The target is the ribosome assembly RNA-binding protein YhbY from Spirochaetota, and the binder is an antibody Fv.

Target sequence: MKLSAYQKKYLKSLSHAMKANTQIGKEGLSESLIQKIDKDLSDHELLKIKALESADLEIKETASLLAEKLNCTVIKVIGRTIVLFRENPLNEKDTFTACGAYGSKNLLHKTEA
Starting binder, heavy (VH) then light (VL) chain: VH: QVQLVQSGAEVKKPGSSVKVSCKASGGSISNGAVSWVRQAPGQGLEWMGWITLNVDLTNYAQKFQGRVIITADESSNTAYMELNSLKSEDTAVYYCAKAGYRRGRSGYLRDYVGLGIWGQGTMVTVSS VL: DIVLTQTPLSLPVSLGDQASISCRSSQSVDENSLYTYLHWYLQKPGQSPKLLIYKISNRLSGVPDRFSGSGSGTDFTLKISRVEAEDLGVYFCSQDVYLKPITFGAGTKLELK

Structure prediction before any mutation:
Amino acid sequence: MKLSAYQKKYLKSLSHAMKANTQIGKEGLSESLIQKIDKDLSDHELLKIKALESADLEIKETASLLAEKLNCTVIKVIGRTIVLFRENPLNEKDTFTACGAYGSKNLLHKTEA
Amino acid sequence: QVQLVQSGAEVKKPGSSVKVSCKASGGSISNGAVSWVRQAPGQGLEWMGWITLNVDLTNYAQKFQGRVIITADESSNTAYMELNSLKSEDTAVYYCAKAGYRRGRSGYLRDYVGLGIWGQGTMVTVSS
Amino acid sequence: DIVLTQTPLSLPVSLGDQASISCRSSQSVDENSLYTYLHWYLQKPGQSPKLLIYKISNRLSGVPDRFSGSGSGTDFTLKISRVEAEDLGVYFCSQDVYLKPITFGAGTKLELK
Repeated sequence: MKLSAYQKKYLKSLSHAMKANTQIGKEGLSESLIQKIDKDLSDHELLKIKALESADLEIKETASLLAEKLNCTVIKVIGRTIVLFRENPLNEKDTFTACGAYGSKNLLHKTEA
Repeated sequence: QVQLVQSGAEVKKPGSSVKVSCKASGGSISNGAVSWVRQAPGQGLEWMGWITLNVDLTNYAQKFQGRVIITADESSNTAYMELNSLKSEDTAVYYCAKAGYRRGRSGYLRDYVGLGIWGQGTMVTVSS
Repeated sequence: DIVLTQTPLSLPVSLGDQASISCRSSQSVDENSLYTYLHWYLQKPGQSPKLLIYKISNRLSGVPDRFSGSGSGTDFTLKISRVEAEDLGVYFCSQDVYLKPITFGAGTKLELK
């Protein structure tokens, strides 16, 4: 699904105060790490990933690979930080409804000002 | 599914330029990279370059560096390839192509499968 | 730069024959890479290329099981167990690295005797 310029700007603003949910370390990007990121996107929709300096990766190319493999949007790439978004329509608008109170969110419904 | 429709055939003089368009439907041109591949008559496939809008990168094959410009316009959902300083050796069919994907183990995870989506091709003839 | 050498360049067959096409790479294909893969395409006369086999041996949906890919290192093979009229055309191997240059073989024309 394509995000509007307003929706991208909104998601960028939300990501500003986030701490990185996931790190890519010296072992680099692996299938198991991609699977973890897939689950985290389903649960939270918006993710901040940090590639540690020990990871020998080209950051923009890595972001592009993740976006295509995970069917998600790159919201922001700055320095060694990648912000990804994937809407999960199965999440309820109320964050309470997921199994576990801290699960998935429907972040885009809040862009309807 | 995503479909790619290219602009029509062109006849050009040596020294001129050509700009071929590639319009996406059924999906966004900005979702993944767009590659350009050409095929001279009776010859094989030759990769020219790609553009990806998701992180604003381009990359060109060394042979075409300095002569090729690959761009895209999200508002028209169209990618473009411009080849300058045309020679008779540039006579070819020019294709745009995008990465294909299969569903992975989860409903969201996808496996890259190479260039799975191709435009119909655009014949460019360079002759005096 | 990677060079892919296909043999034979022309492969005359009768319908029902087994066909075998070779692709040799100037550099080893790293089977463990998330990014580097060898693929096979078929181009029928007057048509765009179409992907058949990705990552050495995986058939794309809708590709008949008479097609099989195999190989490792620098040597790869596409086999057709019983050639049908719809299989005629030019076969290309390709080695790609995600968001890096893509290399194609010169092609093998599968044609009737």

Every structure here, and every shift in binding, comes from computation; nothing has been checked at the bench. Binder residues carry the prefix H: or L: and are counted straight along each chain, while residues without a prefix belong to the target.

When N to Q at position H:54 and T to S at position L:36 are modeled together, the complex with the target is predicted to be stabilized, and both swaps enter the reference. H:54 sits in CDR-H2, where the asparagine hydrogen-bonds to S64 and rests against it. The glutamine gives that up and hydrogen-bonds to the backbone of V74 instead. Its longer side chain probably makes the new reach possible. L:36, in CDR-L1, has no lasting contact before or after, but the two swaps come together, so the gain can't be assigned to H:54 alone.

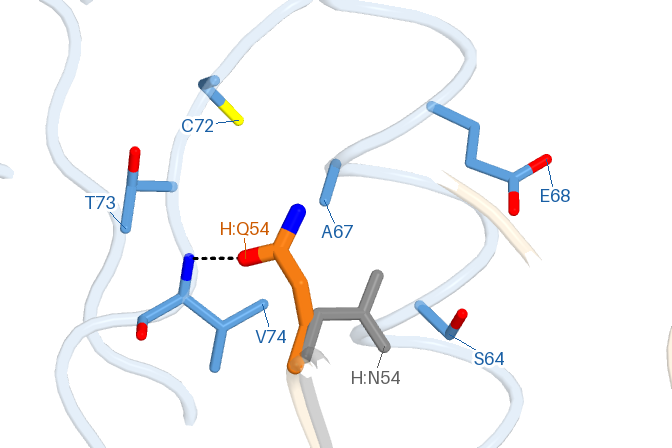
Close-up of N to Q at position H:54, with the old side chain in gray, the new one in orange and target residues, including S64 and V74, in blue. Throughout, dashed lines are the polar contacts of just the one model drawn; the description keeps to bonds found in a majority of the models.

The Y to W variant at position L:98 is predicted to engage the target about as strongly as the reference does, so the tyrosine stays. This CDR-L3 residue lies against S64, L65 and E68, with hydrogen bonds to the side chains of S64 and E68 and to the backbone of S64. Tryptophan keeps all three packing partners but has a single hydrogen bond, to the backbone of E61. Retaining a broad aromatic surface may be what offsets the lost polar contacts.

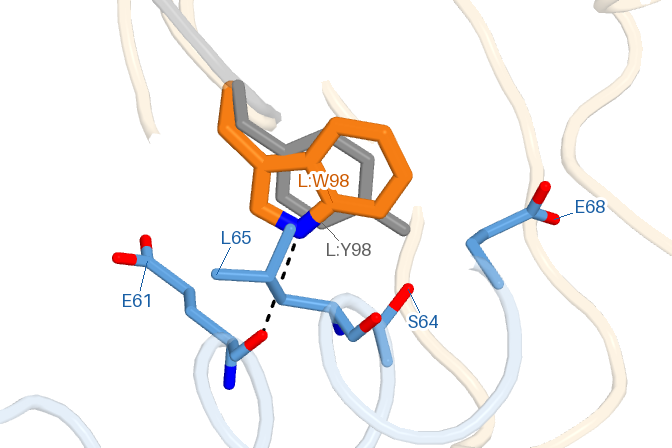
Close-up of Y to W at position L:98, with target residues E61, S64, L65 and E68.

Flag on L to I at position H:109 with L to R at position L:34: a possible no-op for affinity, by prediction, and the reference is unchanged. In CDR-H3, H:L109 sits on D38 and L70; the isoleucine touches those two plus I34, Q35 and K69. In CDR-L1, L:L34 covers L29, S30 and I34, whereas the arginine leaves them and only grazes D56. The backbone of H:Y108 also picks up a hydrogen bond to D38. Apolar contact gained on the heavy chain may be balancing what the light chain loses.

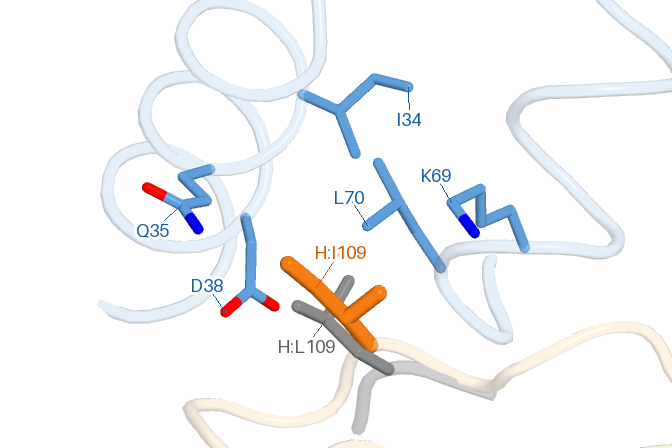
Close-up of L to I at position H:109, with target residues I34, Q35, D38, K69 and L70.

Applied to the reference, V to P at position H:55 plus Y to N at position H:108 is predicted to disfavor binding, and neither swap is kept. H:V55, in CDR-H2, nestles against K60 and V74; proline loses V74 but meets K60, A63 and S64. H:Y108, in CDR-H3, lies on R86, and the asparagine stays there while adding a hydrogen bond to S42. On paper the contacts look no poorer, so they don't explain the drop, and this candidate can't show which swap causes it.

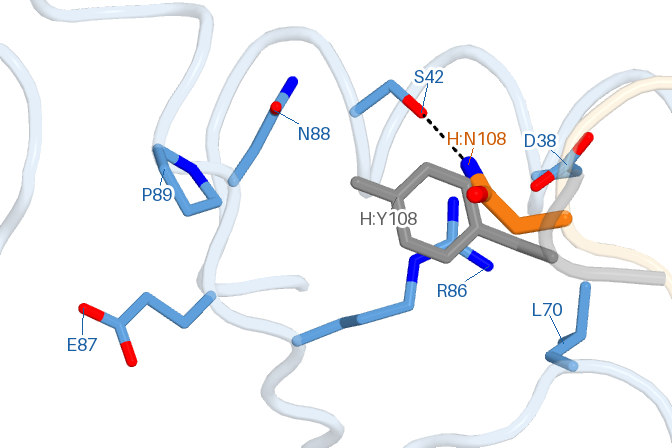
Close-up of Y to N at position H:108, with target residues that include D38, S42 and R86.

When Q to V at position H:54 and L to P at position L:99 are modeled, the complex is predicted to be destabilized, and the reference stands. Valine trades the hydrogen bond to the backbone of V74 for apolar contact with A67 and V74. L:P99, in CDR-L3, still rests on E61 as the leucine did. Elsewhere H:R110 gains a hydrogen bond to the backbone of A67, but L:L34 leaves I34, L:Y98 loses its bond to the backbone of S64, and L:K100 loses its salt bridge with E61. A side chain that can't hydrogen-bond may suit H:54 poorly, though the proline could equally be at fault.

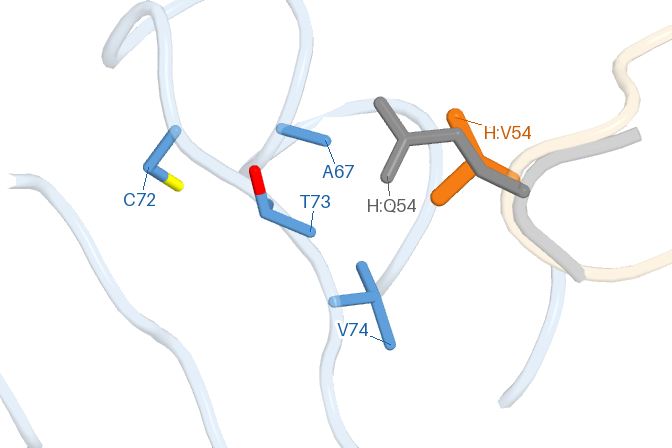
Close-up of Q to V at position H:54, with target residues A67, C72, T73 and V74.

The Y to L variant at position H:112 is predicted to engage the target more strongly than the reference does, and the leucine is carried forward. The tyrosine, late in CDR-H3, makes no lasting contact; the leucine lies against E68 and K69. Around it, H:V55 now meets S64 and H:R110 hydrogen-bonds to N71, while L:K100 gives up its salt bridge with E61. With only one swap made, the predicted gain belongs to it. The smaller, apolar side chain may simply settle more easily against the carbon-rich parts of E68 and K69.

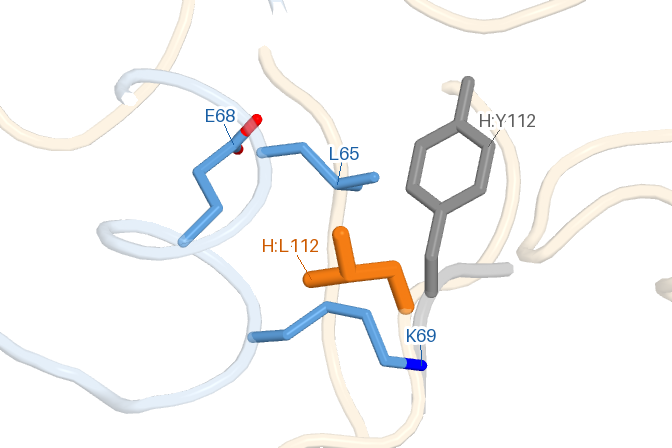
Close-up of Y to L at position H:112, with target residues L65, E68 and K69.

Flag on N to D at position L:32 with Y to F at position L:37: a possible no-op for affinity, as modeled, and the reference is retained. Both positions are in CDR-L1, and neither has a lasting contact with the target in either version. One swap adds a negative charge and the other removes a hydroxyl, but both changes happen away from the interface, which is probably why little moves.

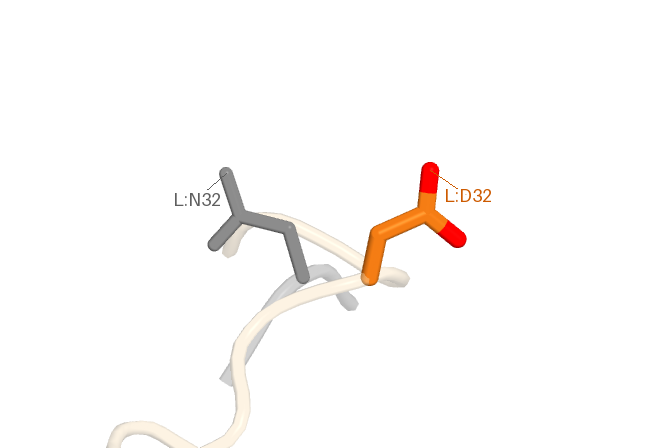
Close-up of N to D at position L:32, where no target residue is close enough to be drawn.

Applied to the reference, V to R at position H:55 together with Y to F at position H:108 is predicted to disfavor binding strongly, and both are dropped. In the reference, H:V55 sits against K60, S64 and V74, and H:Y108 against R86. For this candidate the model gives no binding arrangement it can trust, so there are no new contacts to compare. A long, charged side chain is a plausible misfit where a small apolar one lay against V74, but the phenylalanine's share is unknown.

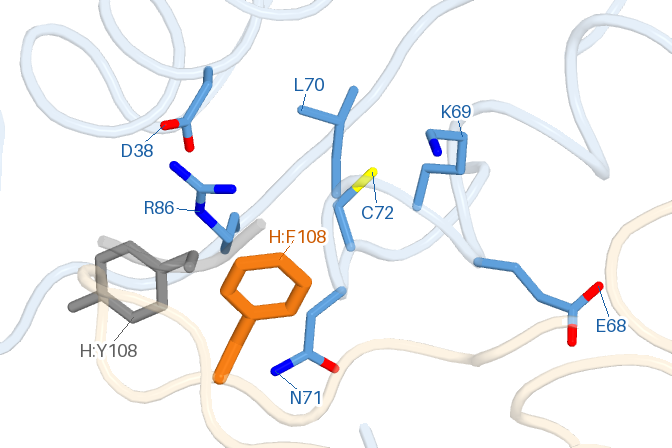
Close-up of Y to F at position H:108, the variant laid onto the earlier design's pose, with target residues that include D38, K69, L70 and R86.

When Y to L at position L:98 is modeled, the complex is predicted to be essentially unaffected, and the tyrosine remains. The tyrosine hydrogen-bonds to the side chains of S64 and E68 and to the backbones of S64 and L65, and covers S64 and L65. Leucine keeps only L65. Nearby, H:T52 moves onto S64 and L:Y35 hydrogen-bonds to the backbone of L29, but H:V55 loses S64, H:L57 loses K60 and L:Y35 loses L65. Apolar contact with L65 may carry much of this position's worth, yet the contacts don't fully explain so small a change.

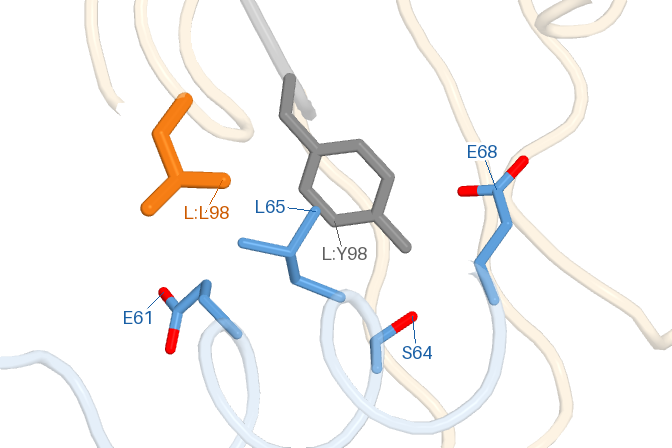
Close-up of Y to L at position L:98, with target residues E61, S64, L65 and E68.

The variant with S to V at position H:106 and Y to R at position L:35 is predicted to engage the target about as strongly as the reference does, so neither swap is adopted. H:S106, in CDR-H3, is only marginally near D38, and valine is just as marginal beside Q35 and D38. In CDR-L1, L:Y35 rests on L65, while the arginine forms a salt bridge with E61. That pairing of opposite charges may make up for the lost apolar contact.

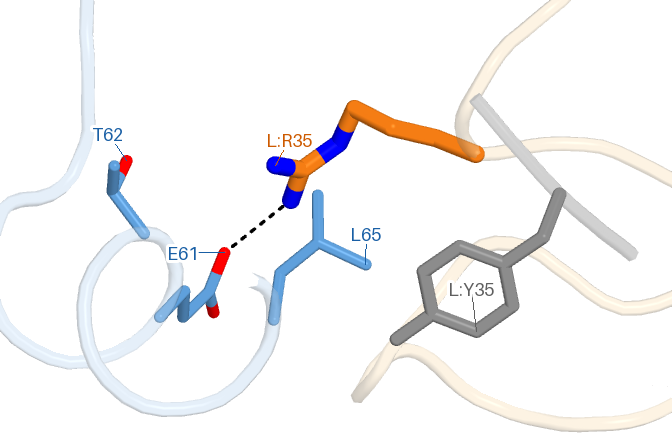
Close-up of Y to R at position L:35, the old binder laid onto the new pose, with target residues E61, T62 and L65.

Flag on N to D at position H:31 with R to L at position H:110: a possible affinity loss, predicted to be large, and the reference is kept. H:N31, in CDR-H1, lightly brushes A67, E68 and N71; the aspartate has no lasting contact. In CDR-H3, H:R110 lies on K69 and N71, hydrogen-bonds to N71 and pairs backbone to backbone with K69. Leucine preserves only the backbone pairing. H:Y101 gains contact and a hydrogen bond at E68, evidently not enough. Leucine's inability to hydrogen-bond to N71 is a likely contributor, though the aspartate may add to the loss.

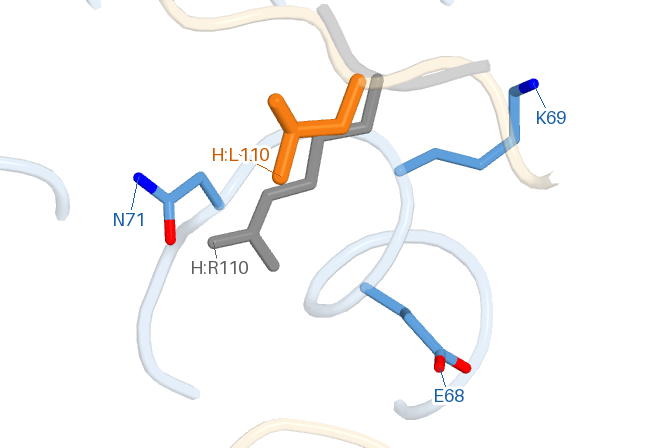
Close-up of R to L at position H:110, with target residues E68, K69 and N71.

Applied to the reference, V to E at position H:55 is predicted to disfavor binding strongly, and the valine stays. It touches K60, S64 and V74 in the reference, and with glutamate the model again finds no arrangement it trusts. This swap stands alone, so the predicted loss is its own. A negative charge might have been expected to welcome K60, but here the cost of placing a charge in a partly apolar spot probably outweighs that.

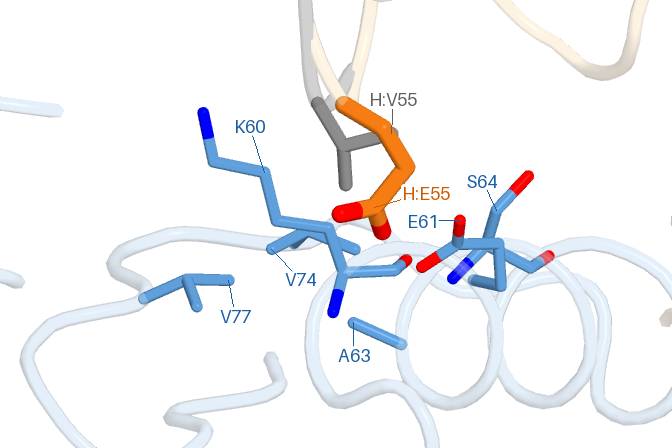
Close-up of V to E at position H:55, the variant laid onto the earlier design's pose, with target residues that include K60, S64 and V74.

When T to S at position H:52 and V to E at position H:55 are modeled, the complex is predicted to be severely destabilized, and the reference holds. H:T52, also in CDR-H2, has only a faint contact with S64, and H:V55 has its usual three neighbors. Once more there is no dependable pose from which to read new contacts. The glutamate alone was already predicted to be this harmful, so the candidate says little about serine at H:52.

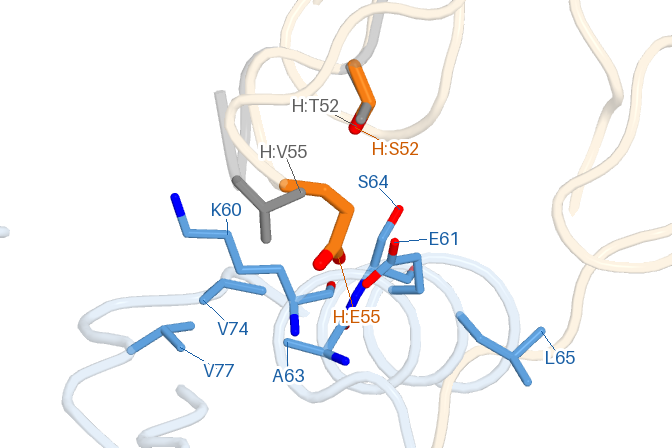
Close-up of V to E at position H:55 and T to S at position H:52, the variant laid onto the earlier design's pose, with target residues that include K60, S64 and V74.

The variant with L to A at position L:34 and Y to H at position L:35 is predicted to engage the target about as strongly as the reference does, and the reference is unchanged. L:L34 covers L29, S30, E31 and I34, while alanine just reaches L29. L:Y35 rests on L65, and histidine has no lasting contact. So much contact disappears for so little predicted change that this stretch of CDR-L1 probably contributes modestly.

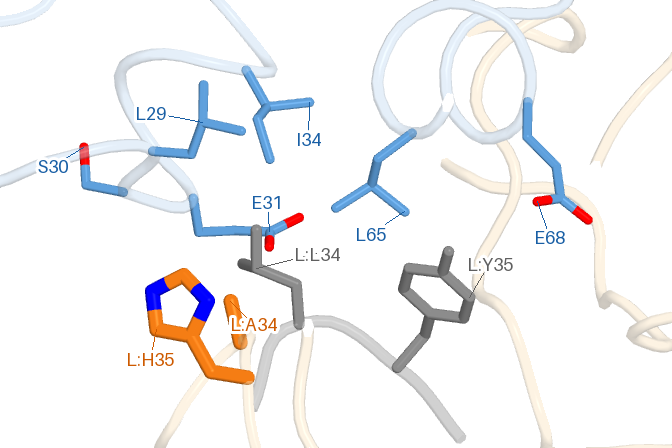
Close-up of L to A at position L:34 and Y to H at position L:35, with target residues that include L29, I34 and L65.

Flag on A to E at position H:33 with L to I at position H:57: a possible affinity loss, by prediction, so both are left out. H:A33, in CDR-H1, lightly meets E68, and the glutamate puts a second negative charge beside it. H:L57, in CDR-H2, lies on K60 and E61, and the isoleucine keeps only K60. Repulsion between the two glutamates is the likelier reason, but the shared trial leaves it unproven.

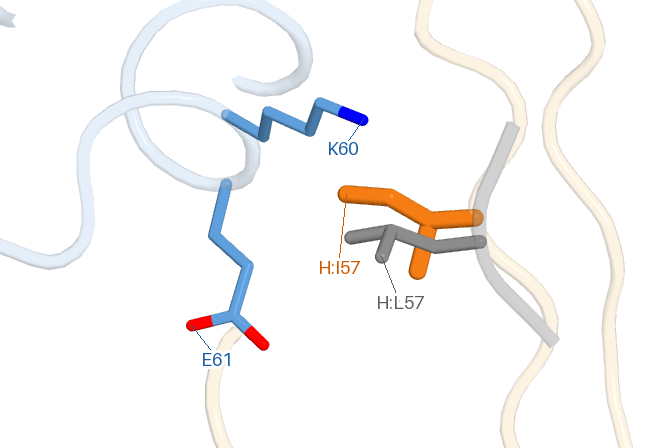
Close-up of L to I at position H:57, with target residues K60 and E61.

Applied to the reference, R to S at position H:105 plus L to F at position L:38 is predicted to favor binding, and both swaps are carried forward. H:105 is in CDR-H3 and L:38 in CDR-L1, and neither has a lasting contact with the target before or after. The contacts therefore don't explain the gain, and nothing here separates one swap's effect from the other's.

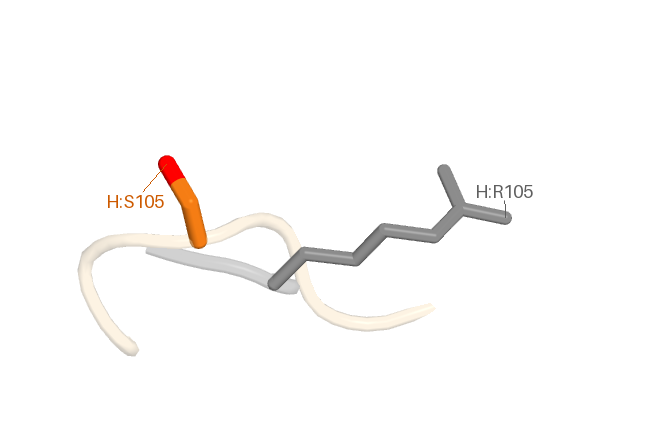
Close-up of R to S at position H:105, where no target residue is close enough to be drawn.

When S to R at position H:106 and Y to V at position L:35 are modeled, the complex is predicted to be about as stable as before, and neither swap is taken up. H:S106 hydrogen-bonds to D38, while the arginine is only loosely near Q35 and D38 despite its opposite charge. L:Y35 rests on L65, and valine scarcely reaches it. In exchange, H:Y101 packs and hydrogen-bonds at E68, and H:R110 hydrogen-bonds to the backbone of E68. These new polar contacts may offset the losses.

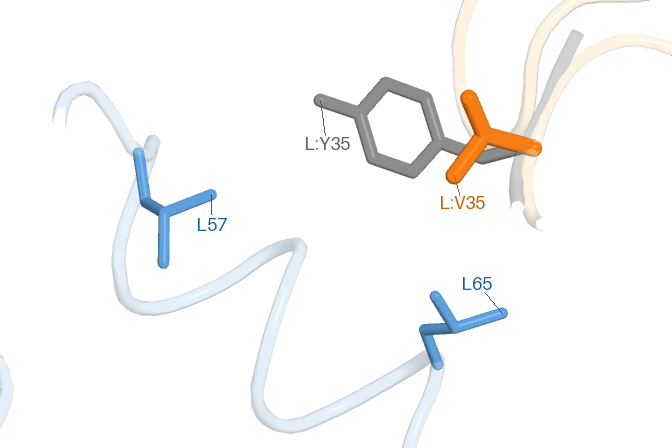
Close-up of Y to V at position L:35, with target residues L57 and L65.

That closes the run. The best design is the reference as it now stands, with Q at H:54, S at H:105, L at H:112, S at L:36 and F at L:38. It is predicted to bind far better than the starting binder, with moderate confidence in its modeled interface.

Final binder, heavy then light chain: VH: QVQLVQSGAEVKKPGSSVKVSCKASGGSISNGAVSWVRQAPGQGLEWMGWITLQVDLTNYAQKFQGRVIITADESSNTAYMELNSLKSEDTAVYYCAKAGYRRGSSGYLRDLVGLGIWGQGTMVTVSS VL: DIVLTQTPLSLPVSLGDQASISCRSSQSVDENSLYSYFHWYLQKPGQSPKLLIYKISNRLSGVPDRFSGSGSGTDFTLKISRVEAEDLGVYFCSQDVYLKPITFGAGTKLELK

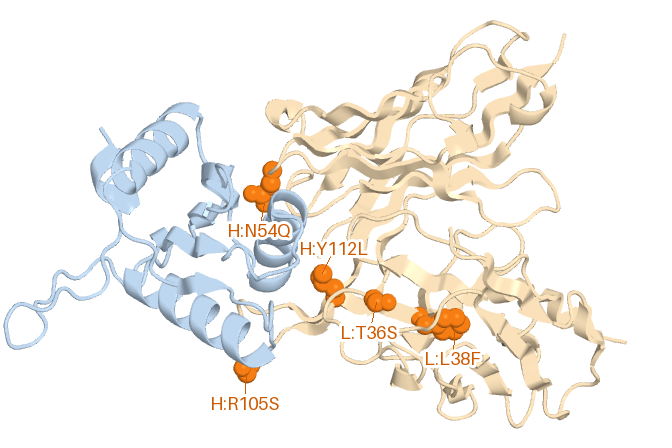
The whole final complex, target in pale blue and binder in pale orange, with the side chains that differ from the start shown as orange spheres.

Taken together, the predictions favor a binder whose heavy chain grips the stretch from K60 to V74. H:55 wants a small apolar side chain against K60, S64 and V74; glutamate alone is predicted to ruin binding, arginine does no better in company, and proline is also linked to a loss. H:54 seems to want a side chain long and polar enough to reach the backbone of V74, though both trials there included a second swap. H:112 favors leucine against E68 and K69, the clearest single gain. H:110 is best left as arginine for N71 and K69, with the caution that its replacement was tested alongside another change. Extra negative charge near E68, as at H:33, is better avoided.

The light chain is more forgiving. L:98 accepts tyrosine, tryptophan or leucine, all of which keep contact with L65. L:34 and L:35 tolerate several replacements, always tested in pairs, and an arginine at L:35 can find E61. H:106 looks similarly permissive beside D38. Finally, the gain that came with H:105 and L:38 is a reminder that residues away from the target can matter in the predictions for reasons the contacts don't reveal.